Reading a nanobody against KfrB, change by change

The target is the KfrB domain-containing protein from Neisseria gonorrhoeae, and the binder is a nanobody.

Target sequence: MEAEKQRVLVLNKQHLFETEKDGKWITQAVKPAPANMKPGIYLLHTAKSPQDSVRYEGQIVFQNDSYVYQKTRQSIVTYPCPLSAPVPSVGEVV
Starting nanobody, numbered sequentially along the chain: QVQLVESGGGLVQAGGSLRLSCAVSGRISSNLIVGWFRQAPGKEREFVAGILWDADYSYVADSAKGRFTISRDNAKNSVYLQMDSLKPEDTALYYCAAVDFRDSLDTTKASVYDYWGQGTQVTVSS

Backbone model:
Amino acid sequence: MEAEKQRVLVLNKQHLFETEKDGKWITQAVKPAPANMKPGIYLLHTAKSPQDSVRYEGQIVFQNDSYVYQKTRQSIVTYPCPLSAPVPSVGEVV
Amino acid sequence: QVQLVESGGGLVQAGGSLRLSCAVSGRISSNLIVGWFRQAPGKEREFVAGILWDADYSYVADSAKGRFTISRDNAKNSVYLQMDSLKPEDTALYYCAAVDFRDSLDTTKASVYDYWGQGTQVTVSS
């Protein structure tokens, strides 16, 4: 079984979380997009784990109960939600 | 290449309904946006509604909210604009348009769309 692809679309001021099935994208959730998120495509399944001792700066583009996804200049990094600190909000630049 | 052909325009009394169709052919990508625009004489093209070809998401301009619905039938390669409660100010040449969605596109702007149909006239009498 191949891994399911996941993405966020930002269009029409909306934040769409989508999963891919059988060659088609299925919208799983729609929320208002933060005003500071530009329209575009964020391929969450391409996210990489952060390297030790590297500070990453960029916009939070998605989060779920377990993970946060952050867009840096060239890539998306994903890391577990902080246990002892507030989870950053989608749209926040950290 | 994407080709678009509109149909379903015509004359209707205020308060009436019309359904426009847009036949889509050619190479259809998974990120295709199909939109409806309209142009009244002396005015610029105005966004009416848009739909993702391969996703369950559509959106409608404020001026048409509650009155117009956009839908698709991928088996027939068609997009539809259902227009209810029509008003004389809805009179315009209606265009179907398409673009592959990508970063930084505002899909409510006619200038970002690469493919256009020839238009179908909708005239709403008072």

Every structure and every effect described here comes from a structure prediction model, and none has been confirmed by experiment.

Step 1 makes two changes to the starting design, which is the first template: Y57F in CDR2 and R102S in CDR3. Predicted affinity is lower, and the template stays as it is. In the template, Y57 packs against the target's L11, Q14, L16 and V30, while R102 has no lasting contact. The model finds no reliable placement for the new pair, so the contacts don't show which change matters.

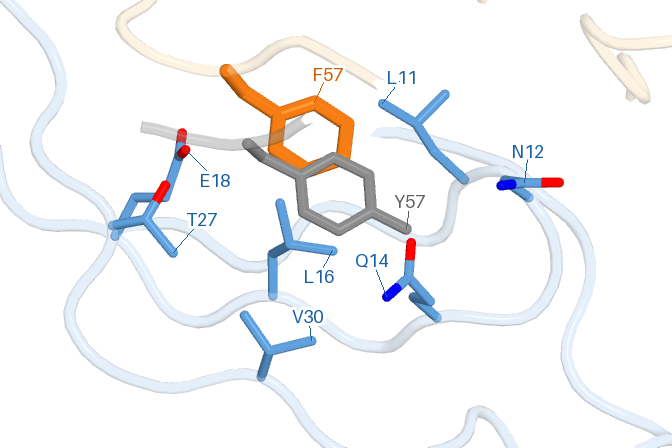
Y57F, with the old side chain in gray, the new one in orange and target residues including L11, Q14, L16 and V30 in blue. Each close-up shows one of several predicted models, with close polar atoms joined by dashes; a bond that most other predictions lack is treated as absent in the text.

Step 2 tries L52Y and A55Q, both in CDR2. Predicted binding is reduced, so the template is kept. L52 rests on the target's L9 and L11, and A55 only grazes E18 and W25. Both new side chains are larger, and crowding is a plausible reason, but the variant has no dependable pose in which to check it.

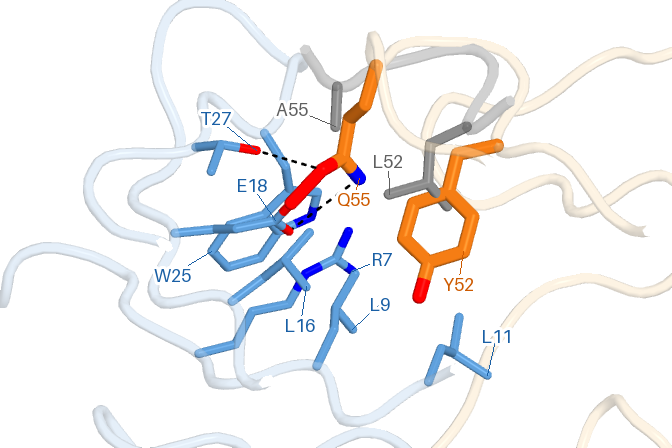
L52Y and A55Q beside target residues including L9, L11, E18 and W25.

Step 3 turns to CDR3 with F101E and D103T. The pair is expected to reduce affinity, and the template does not change. F101 packs on the target's L11, P39, G40 and I41; D103 packs on G40 and hydrogen-bonds to the backbone of I41. Glutamate puts a charge where a greasy ring sat among nonpolar residues, which probably hurts, though the interface is not confidently modelled and D103T may contribute.

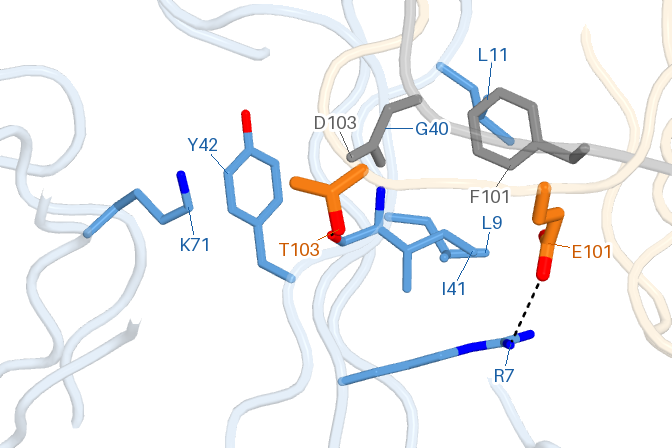
F101E and D103T beside target residues including L11, G40 and I41.

Step 4 combines L52I and D54A in CDR2. The model predicts a loss, and the template carries on unaltered. L52 covers the target's L9 and L11, while D54 shares a backbone-to-backbone hydrogen bond with W25. Both replacements are nonpolar and modest in size, so the contacts offer no clear reason, and the new complex has no trustworthy pose.

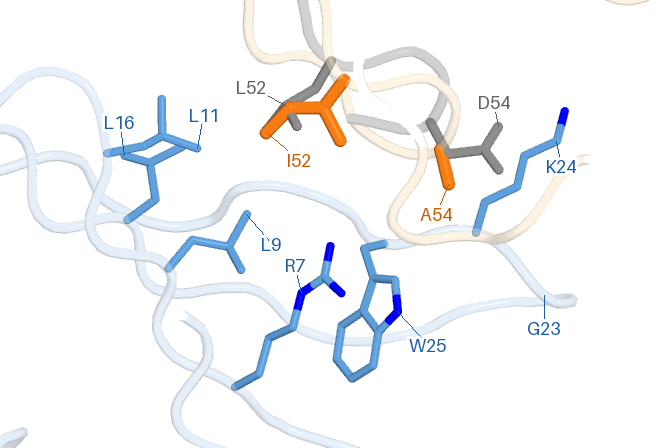
L52I and D54A beside target residues including L9, L11 and W25.

Step 5 puts serine at two neighboring CDR2 positions, D54S and A55S. Predicted binding is improved, and this design becomes the template. S54 keeps the backbone bond with the target's W25 and adds a hydrogen bond to R7; S55 replaces a glancing touch with a hydrogen bond to E18. Small hydroxyl groups probably suit these polar neighbors. The gain comes despite losses elsewhere: N31's hydrogen bond to R7, L52's packing on L11 and D103's packing on G40.

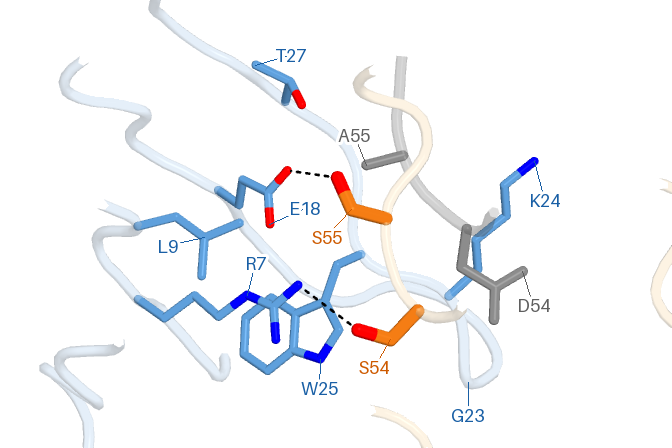
D54S and A55S beside target residues including R7, E18 and W25.

Step 6 pairs Y57F in CDR2 with S104G in CDR3. Predicted binding is essentially unchanged, and the template stays. Y57 packs on the target's L11 and L16 here, and F57 covers those two plus Q14, so the ring seems to matter more than its hydroxyl. G104 keeps the backbone-to-backbone hydrogen bond that S104 makes with P39. N31's bond to R7 and D103's packing on G40 return, with no clear predicted benefit.

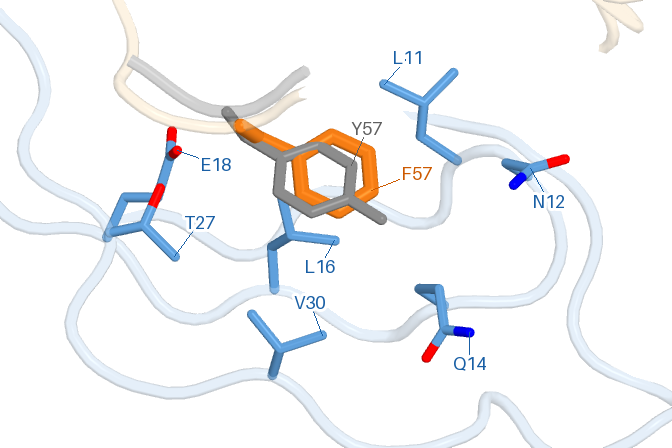
Y57F beside target residues including L11, Q14 and L16.

Step 7 makes D103M and S104G, side by side in CDR3. Predicted affinity is much higher, and the design becomes the template. D103 only brushes the target's P39, G40 and I41, whereas M103 packs on K38 and Y42. A long, flexible, nonpolar side chain can plausibly cover more of this surface than a short acid. G104 again holds the backbone bond to P39. S104G was also part of the neutral step 6, which points toward M103 as the main source of the gain without proving it.

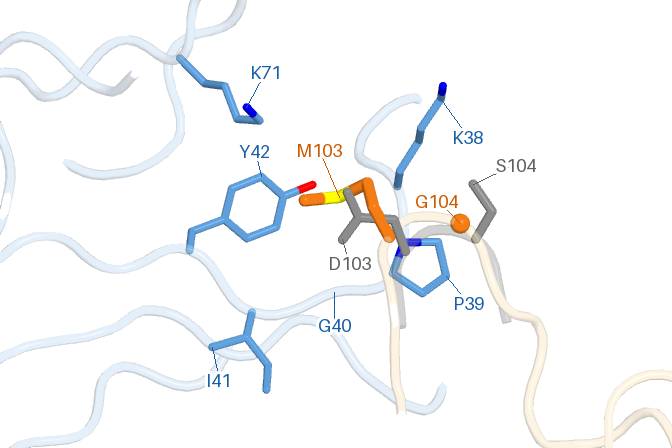
D103M and S104G beside target residues including K38, P39 and Y42.

Step 8 brings three changes: N31E in CDR1, with D56G and Y57F in CDR2. Together they are predicted to stabilize the complex, and all three enter the template. E31 packs on the target's I41, as N31 did. D56 had only grazed W25, and G56 has no lasting contact. F57 gives up a hydrogen bond to N12 but packs on L11, Q14, L16 and V30, a mostly nonpolar surface that probably suits a plain ring. Elsewhere, the backbone of S30 gains a hydrogen bond to R7, and S54 and S55 now pack on W25. The step cannot divide the credit among its changes.

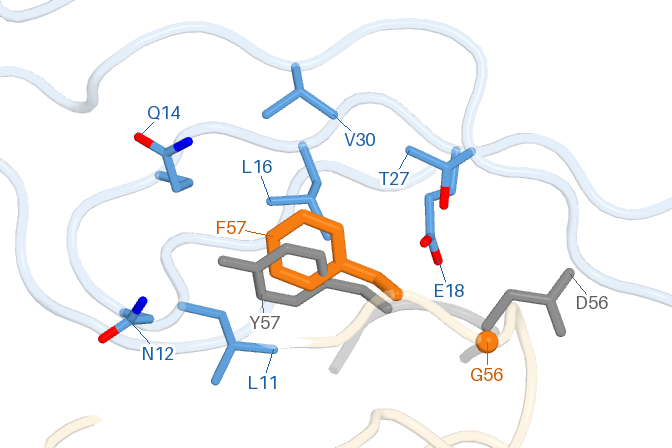
D56G and Y57F beside target residues including L11, Q14, L16 and V30.

Step 9 tests S54L in CDR2 and R102E in CDR3. A large loss is predicted, and the template stays. S54 hydrogen-bonds to the target's R7 and packs on W25; L54 has no steady contact, and leucine cannot replace a hydrogen bond. E102 brushes P39 and G40 just as R102 did. E31 gains a salt bridge with R7 and L52 gains packing on L11, but the S30 backbone bond to R7 disappears, as does the packing of I33 and F57 on L11.

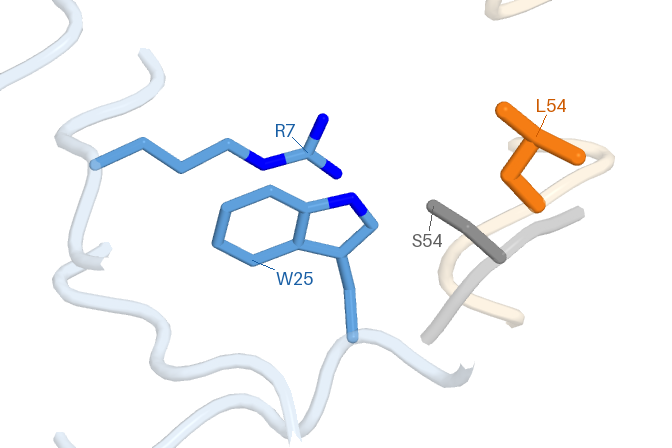
S54L beside the target's R7 and W25.

Step 10 tries S54G in CDR2 with T107V in CDR3. Predicted affinity is lower, and the template is retained. G54 has no side chain with which to keep the bond to the target's R7, and it only skims W25. V107 does better than T107, packing on L11 where threonine barely reached it. S30 exchanges its backbone bond to R7 for a hydrogen bond to W25, and E31 forms a salt bridge with R7, yet these gains do not appear to compensate.

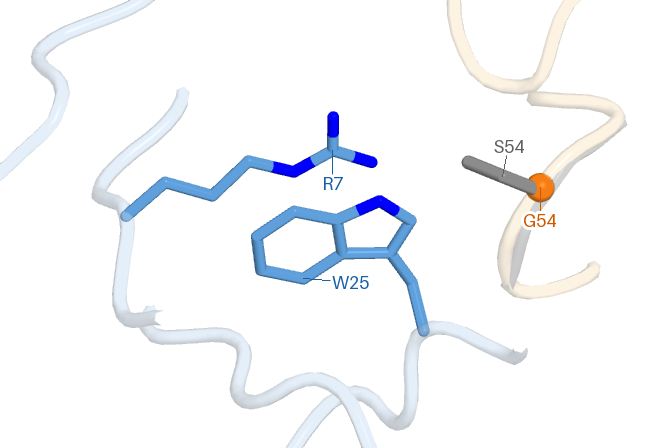
S54G beside the target's R7 and W25.

Step 11 changes S30L in CDR1, and R102N and G104P in CDR3. The trio is expected to reduce affinity greatly, so the template is unchanged. L30 loses the backbone bond to the target's R7, and N102 loses a light touch on P39 and G40. P104 packs on K38 but loses the backbone bond with P39, perhaps because proline's backbone is so restricted. S55's bond to T27, F57's packing on Q14 and M103's packing on G40 go too, and the loss cannot be pinned on one change.

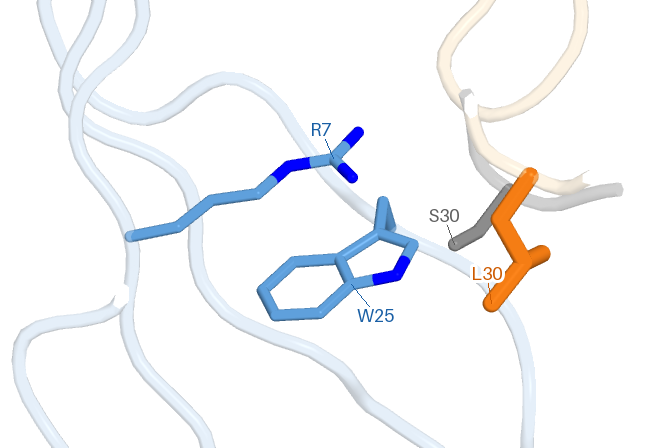
S30L beside the target's R7 and W25.

Step 12 alters three CDR3 residues: R102S, L105Q and Y113F. Predicted binding stays about the same, and the template is kept. S102 grazes the target's P39 and G40 as R102 did, Q105 grazes P39 as L105 did, and position 113 has no steady contact either way. Side chains this peripheral probably have little influence on the interface.

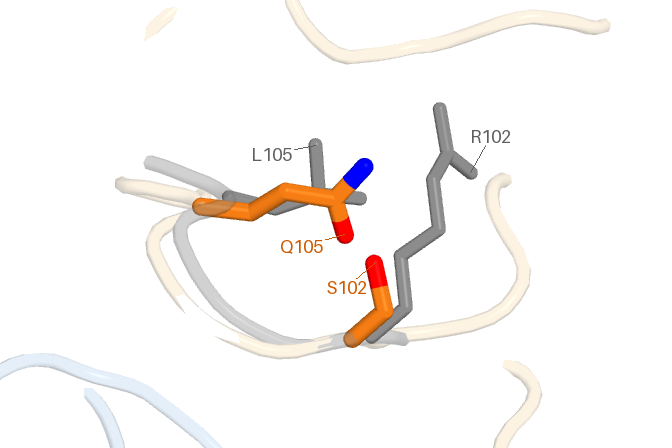
R102S and L105Q, with no target residue close enough to be drawn.

Step 13 pairs S54Q and F57W in CDR2. Predicted affinity falls sharply, and the template stands. Q54 packs on the target's K24 and gives up both the hydrogen bond to R7 and the packing on W25; its greater length may carry it past them. W57 keeps all of F57's partners: L11, Q14, L16 and V30. E31 gains a salt bridge with R7, while S30's backbone bond to R7, S55's bond to T27 and F101's packing on L9 are lost.

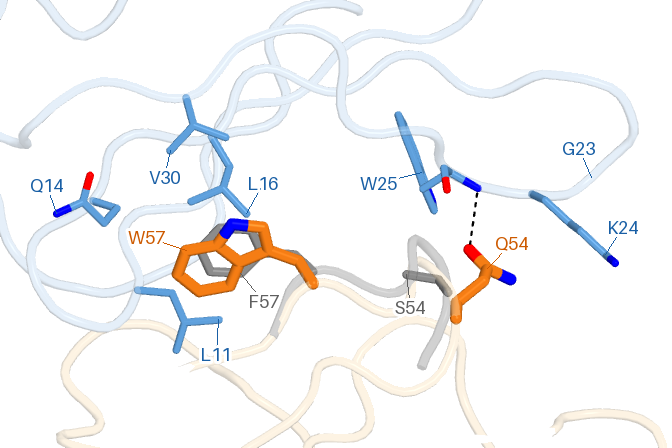
S54Q and F57W beside target residues including L11, L16, K24 and W25.

Step 14 combines L52H in CDR2 with R102N and M103L in CDR3. The complex is predicted to be strongly destabilized, and the template remains. L52 packs on the target's L9, and M103 on K38, G40 and Y42; R102 is marginal. Histidine is more polar than leucine, a poorer match for L9, but without a settled pose the three changes cannot be separated.

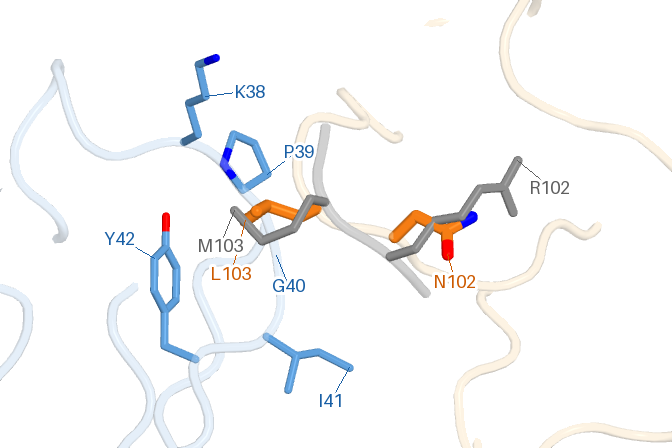
R102N and M103L beside target residues including K38, G40 and Y42.

Step 15 makes S55D in CDR2, and F101G and G104S in CDR3. The predicted loss is large, and the template does not move. S55 hydrogen-bonds to the target's E18 and T27 and packs on W25, so aspartate would bring a negative charge toward the negative E18. F101 packs on L9, V10, L11, P39, G40 and I41, all of which glycine would leave uncovered. Serine at 104 held its bond to P39 in earlier designs. No firm pose exists to weigh these parts.

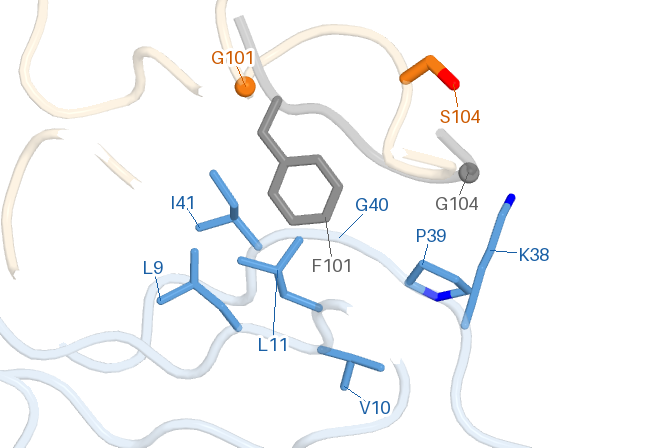
F101G and G104S, laid onto the earlier design's pose, beside target residues including L11, P39 and I41.

Step 16 tries F57Y and Y59N in CDR2 with L105P in CDR3. Predicted binding is greatly reduced, and the template holds. Y57 keeps the target's L11, L16 and V30 but loses Q14. Y59 packs on L11 and N12, while N59, smaller and more polar, barely meets N12. P105 grazes P39 as L105 did, yet nearby M103 loses G40 and Y42, and G104 loses its backbone bond with P39. The step does not isolate a cause.

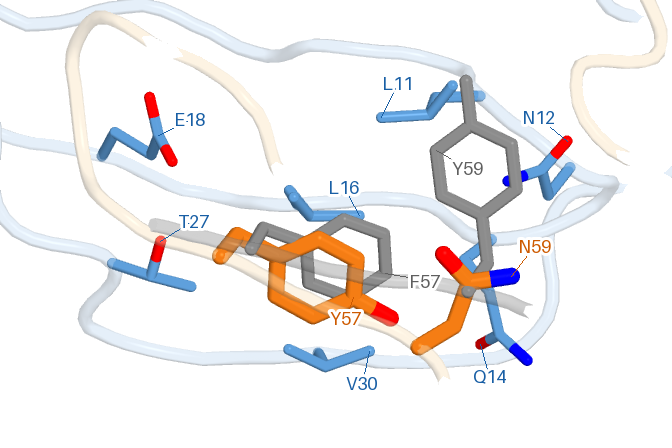
F57Y and Y59N beside target residues including L11, N12, Q14 and L16.

Step 17 joins S54G in CDR2 to F101W in CDR3. A severe loss of affinity is predicted, and the template is retained. S54 supplies the hydrogen bond to the target's R7 and packing on W25; F101 fills the patch from L9 to L11 and from P39 to I41. Tryptophan is also aromatic but bulkier, and may not fit there. The model offers no reliable pose to test that.

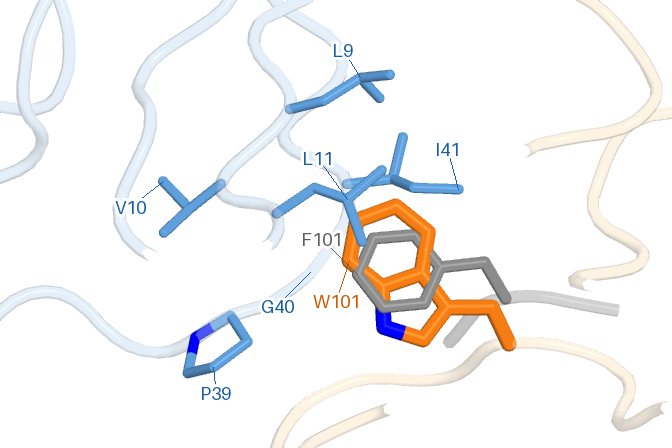
F101W beside target residues including L9, L11, P39 and I41.

Step 18 changes F57I in CDR2 and L105Y in CDR3. Affinity is expected to drop steeply, and the template stays in place. F57 packs on the target's L11, Q14, L16 and V30, but I57 reaches only L16, as might be expected when a broad ring gives way to a smaller side chain. Y105 still just grazes P39. S54 and S55 also lose their packing on W25, and S55 its bond to T27.

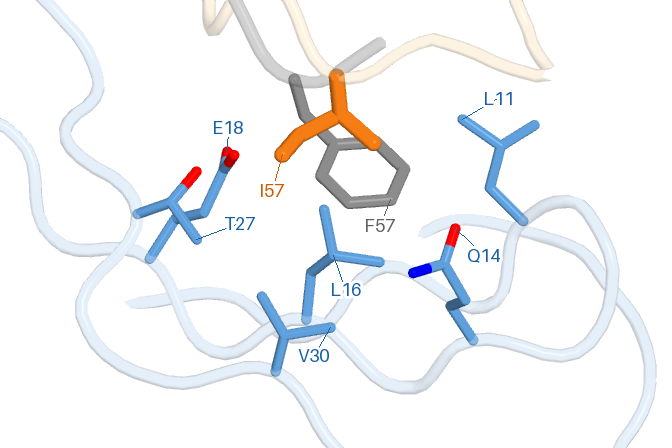
F57I beside target residues including L11, Q14, L16 and V30.

Step 19 makes S55L in CDR2, and R102G and G104M in CDR3. Predicted affinity is far lower, and the template is not replaced. S55 hydrogen-bonds to the target's E18 and T27, which leucine's nonpolar side chain cannot do. R102 is marginal, and G104 contributes its backbone bond to P39. With no confident placement, the share of each change stays unknown.

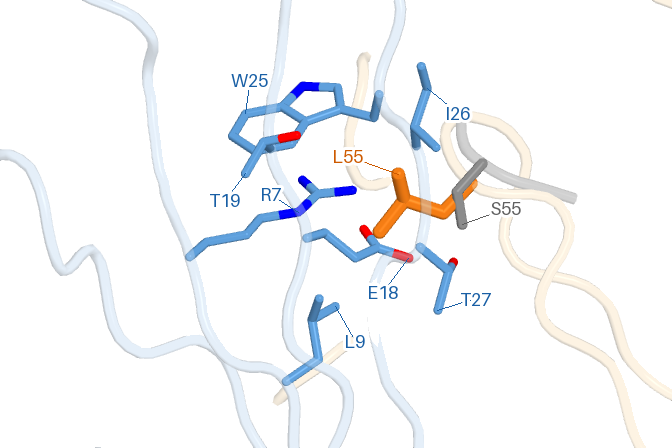
S55L, laid onto the earlier design's pose, beside target residues including E18, W25 and T27.

The best design is therefore the template set in step 8. It differs from the start by N31E, D54S, A55S, D56G, Y57F, D103M and S104G, and its predicted affinity is far higher.

Best design: QVQLVESGGGLVQAGGSLRLSCAVSGRISSELIVGWFRQAPGKEREFVAGILWSSGFSYVADSAKGRFTISRDNAKNSVYLQMDSLKPEDTALYYCAAVDFRMGLDTTKASVYDYWGQGTQVTVSS

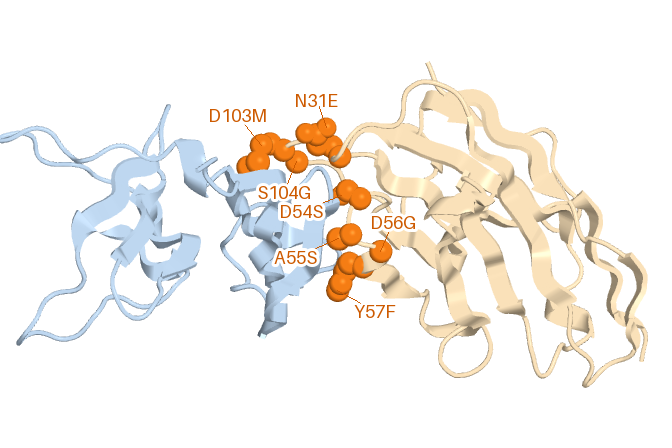
The whole complex, with the target in pale blue, the binder in pale orange and the side chains that differ from the start as orange spheres.

What the predictions favor is a binder that pairs a greasy CDR3 with a CDR2 that is part polar, part aromatic. At 54 and 55, small hydroxyl side chains serve the target's R7, E18, T27 and W25. Leucine, glycine and glutamine at 54 all come with losses, as do aspartate and leucine at 55, though always alongside other changes. Position 57 wants an aromatic ring over L11, Q14, L16 and V30: phenylalanine and tyrosine look similar, isoleucine covers less, and tryptophan is untested apart from S54Q. Tyrosine at 59 and leucine at 52 add nonpolar cover that no tested replacement improves.

In CDR3, F101 is the broadest contact, and designs with glutamate, glycine or tryptophan there all fare worse. Methionine at 103 looks well suited to K38, G40 and Y42. Position 104 needs a residue that keeps the backbone bond to P39, which glycine and serine both do and proline does not. Positions 102 and 105 have room to vary, as serine and glutamine show, though proline at 105 is a risk. Finally, a new contact is not a gain in itself: the salt bridge between the binder's E31 and the target's R7 appears only in designs predicted to bind less well, each of which has also lost S54's bond to R7 and the backbone bond from S30.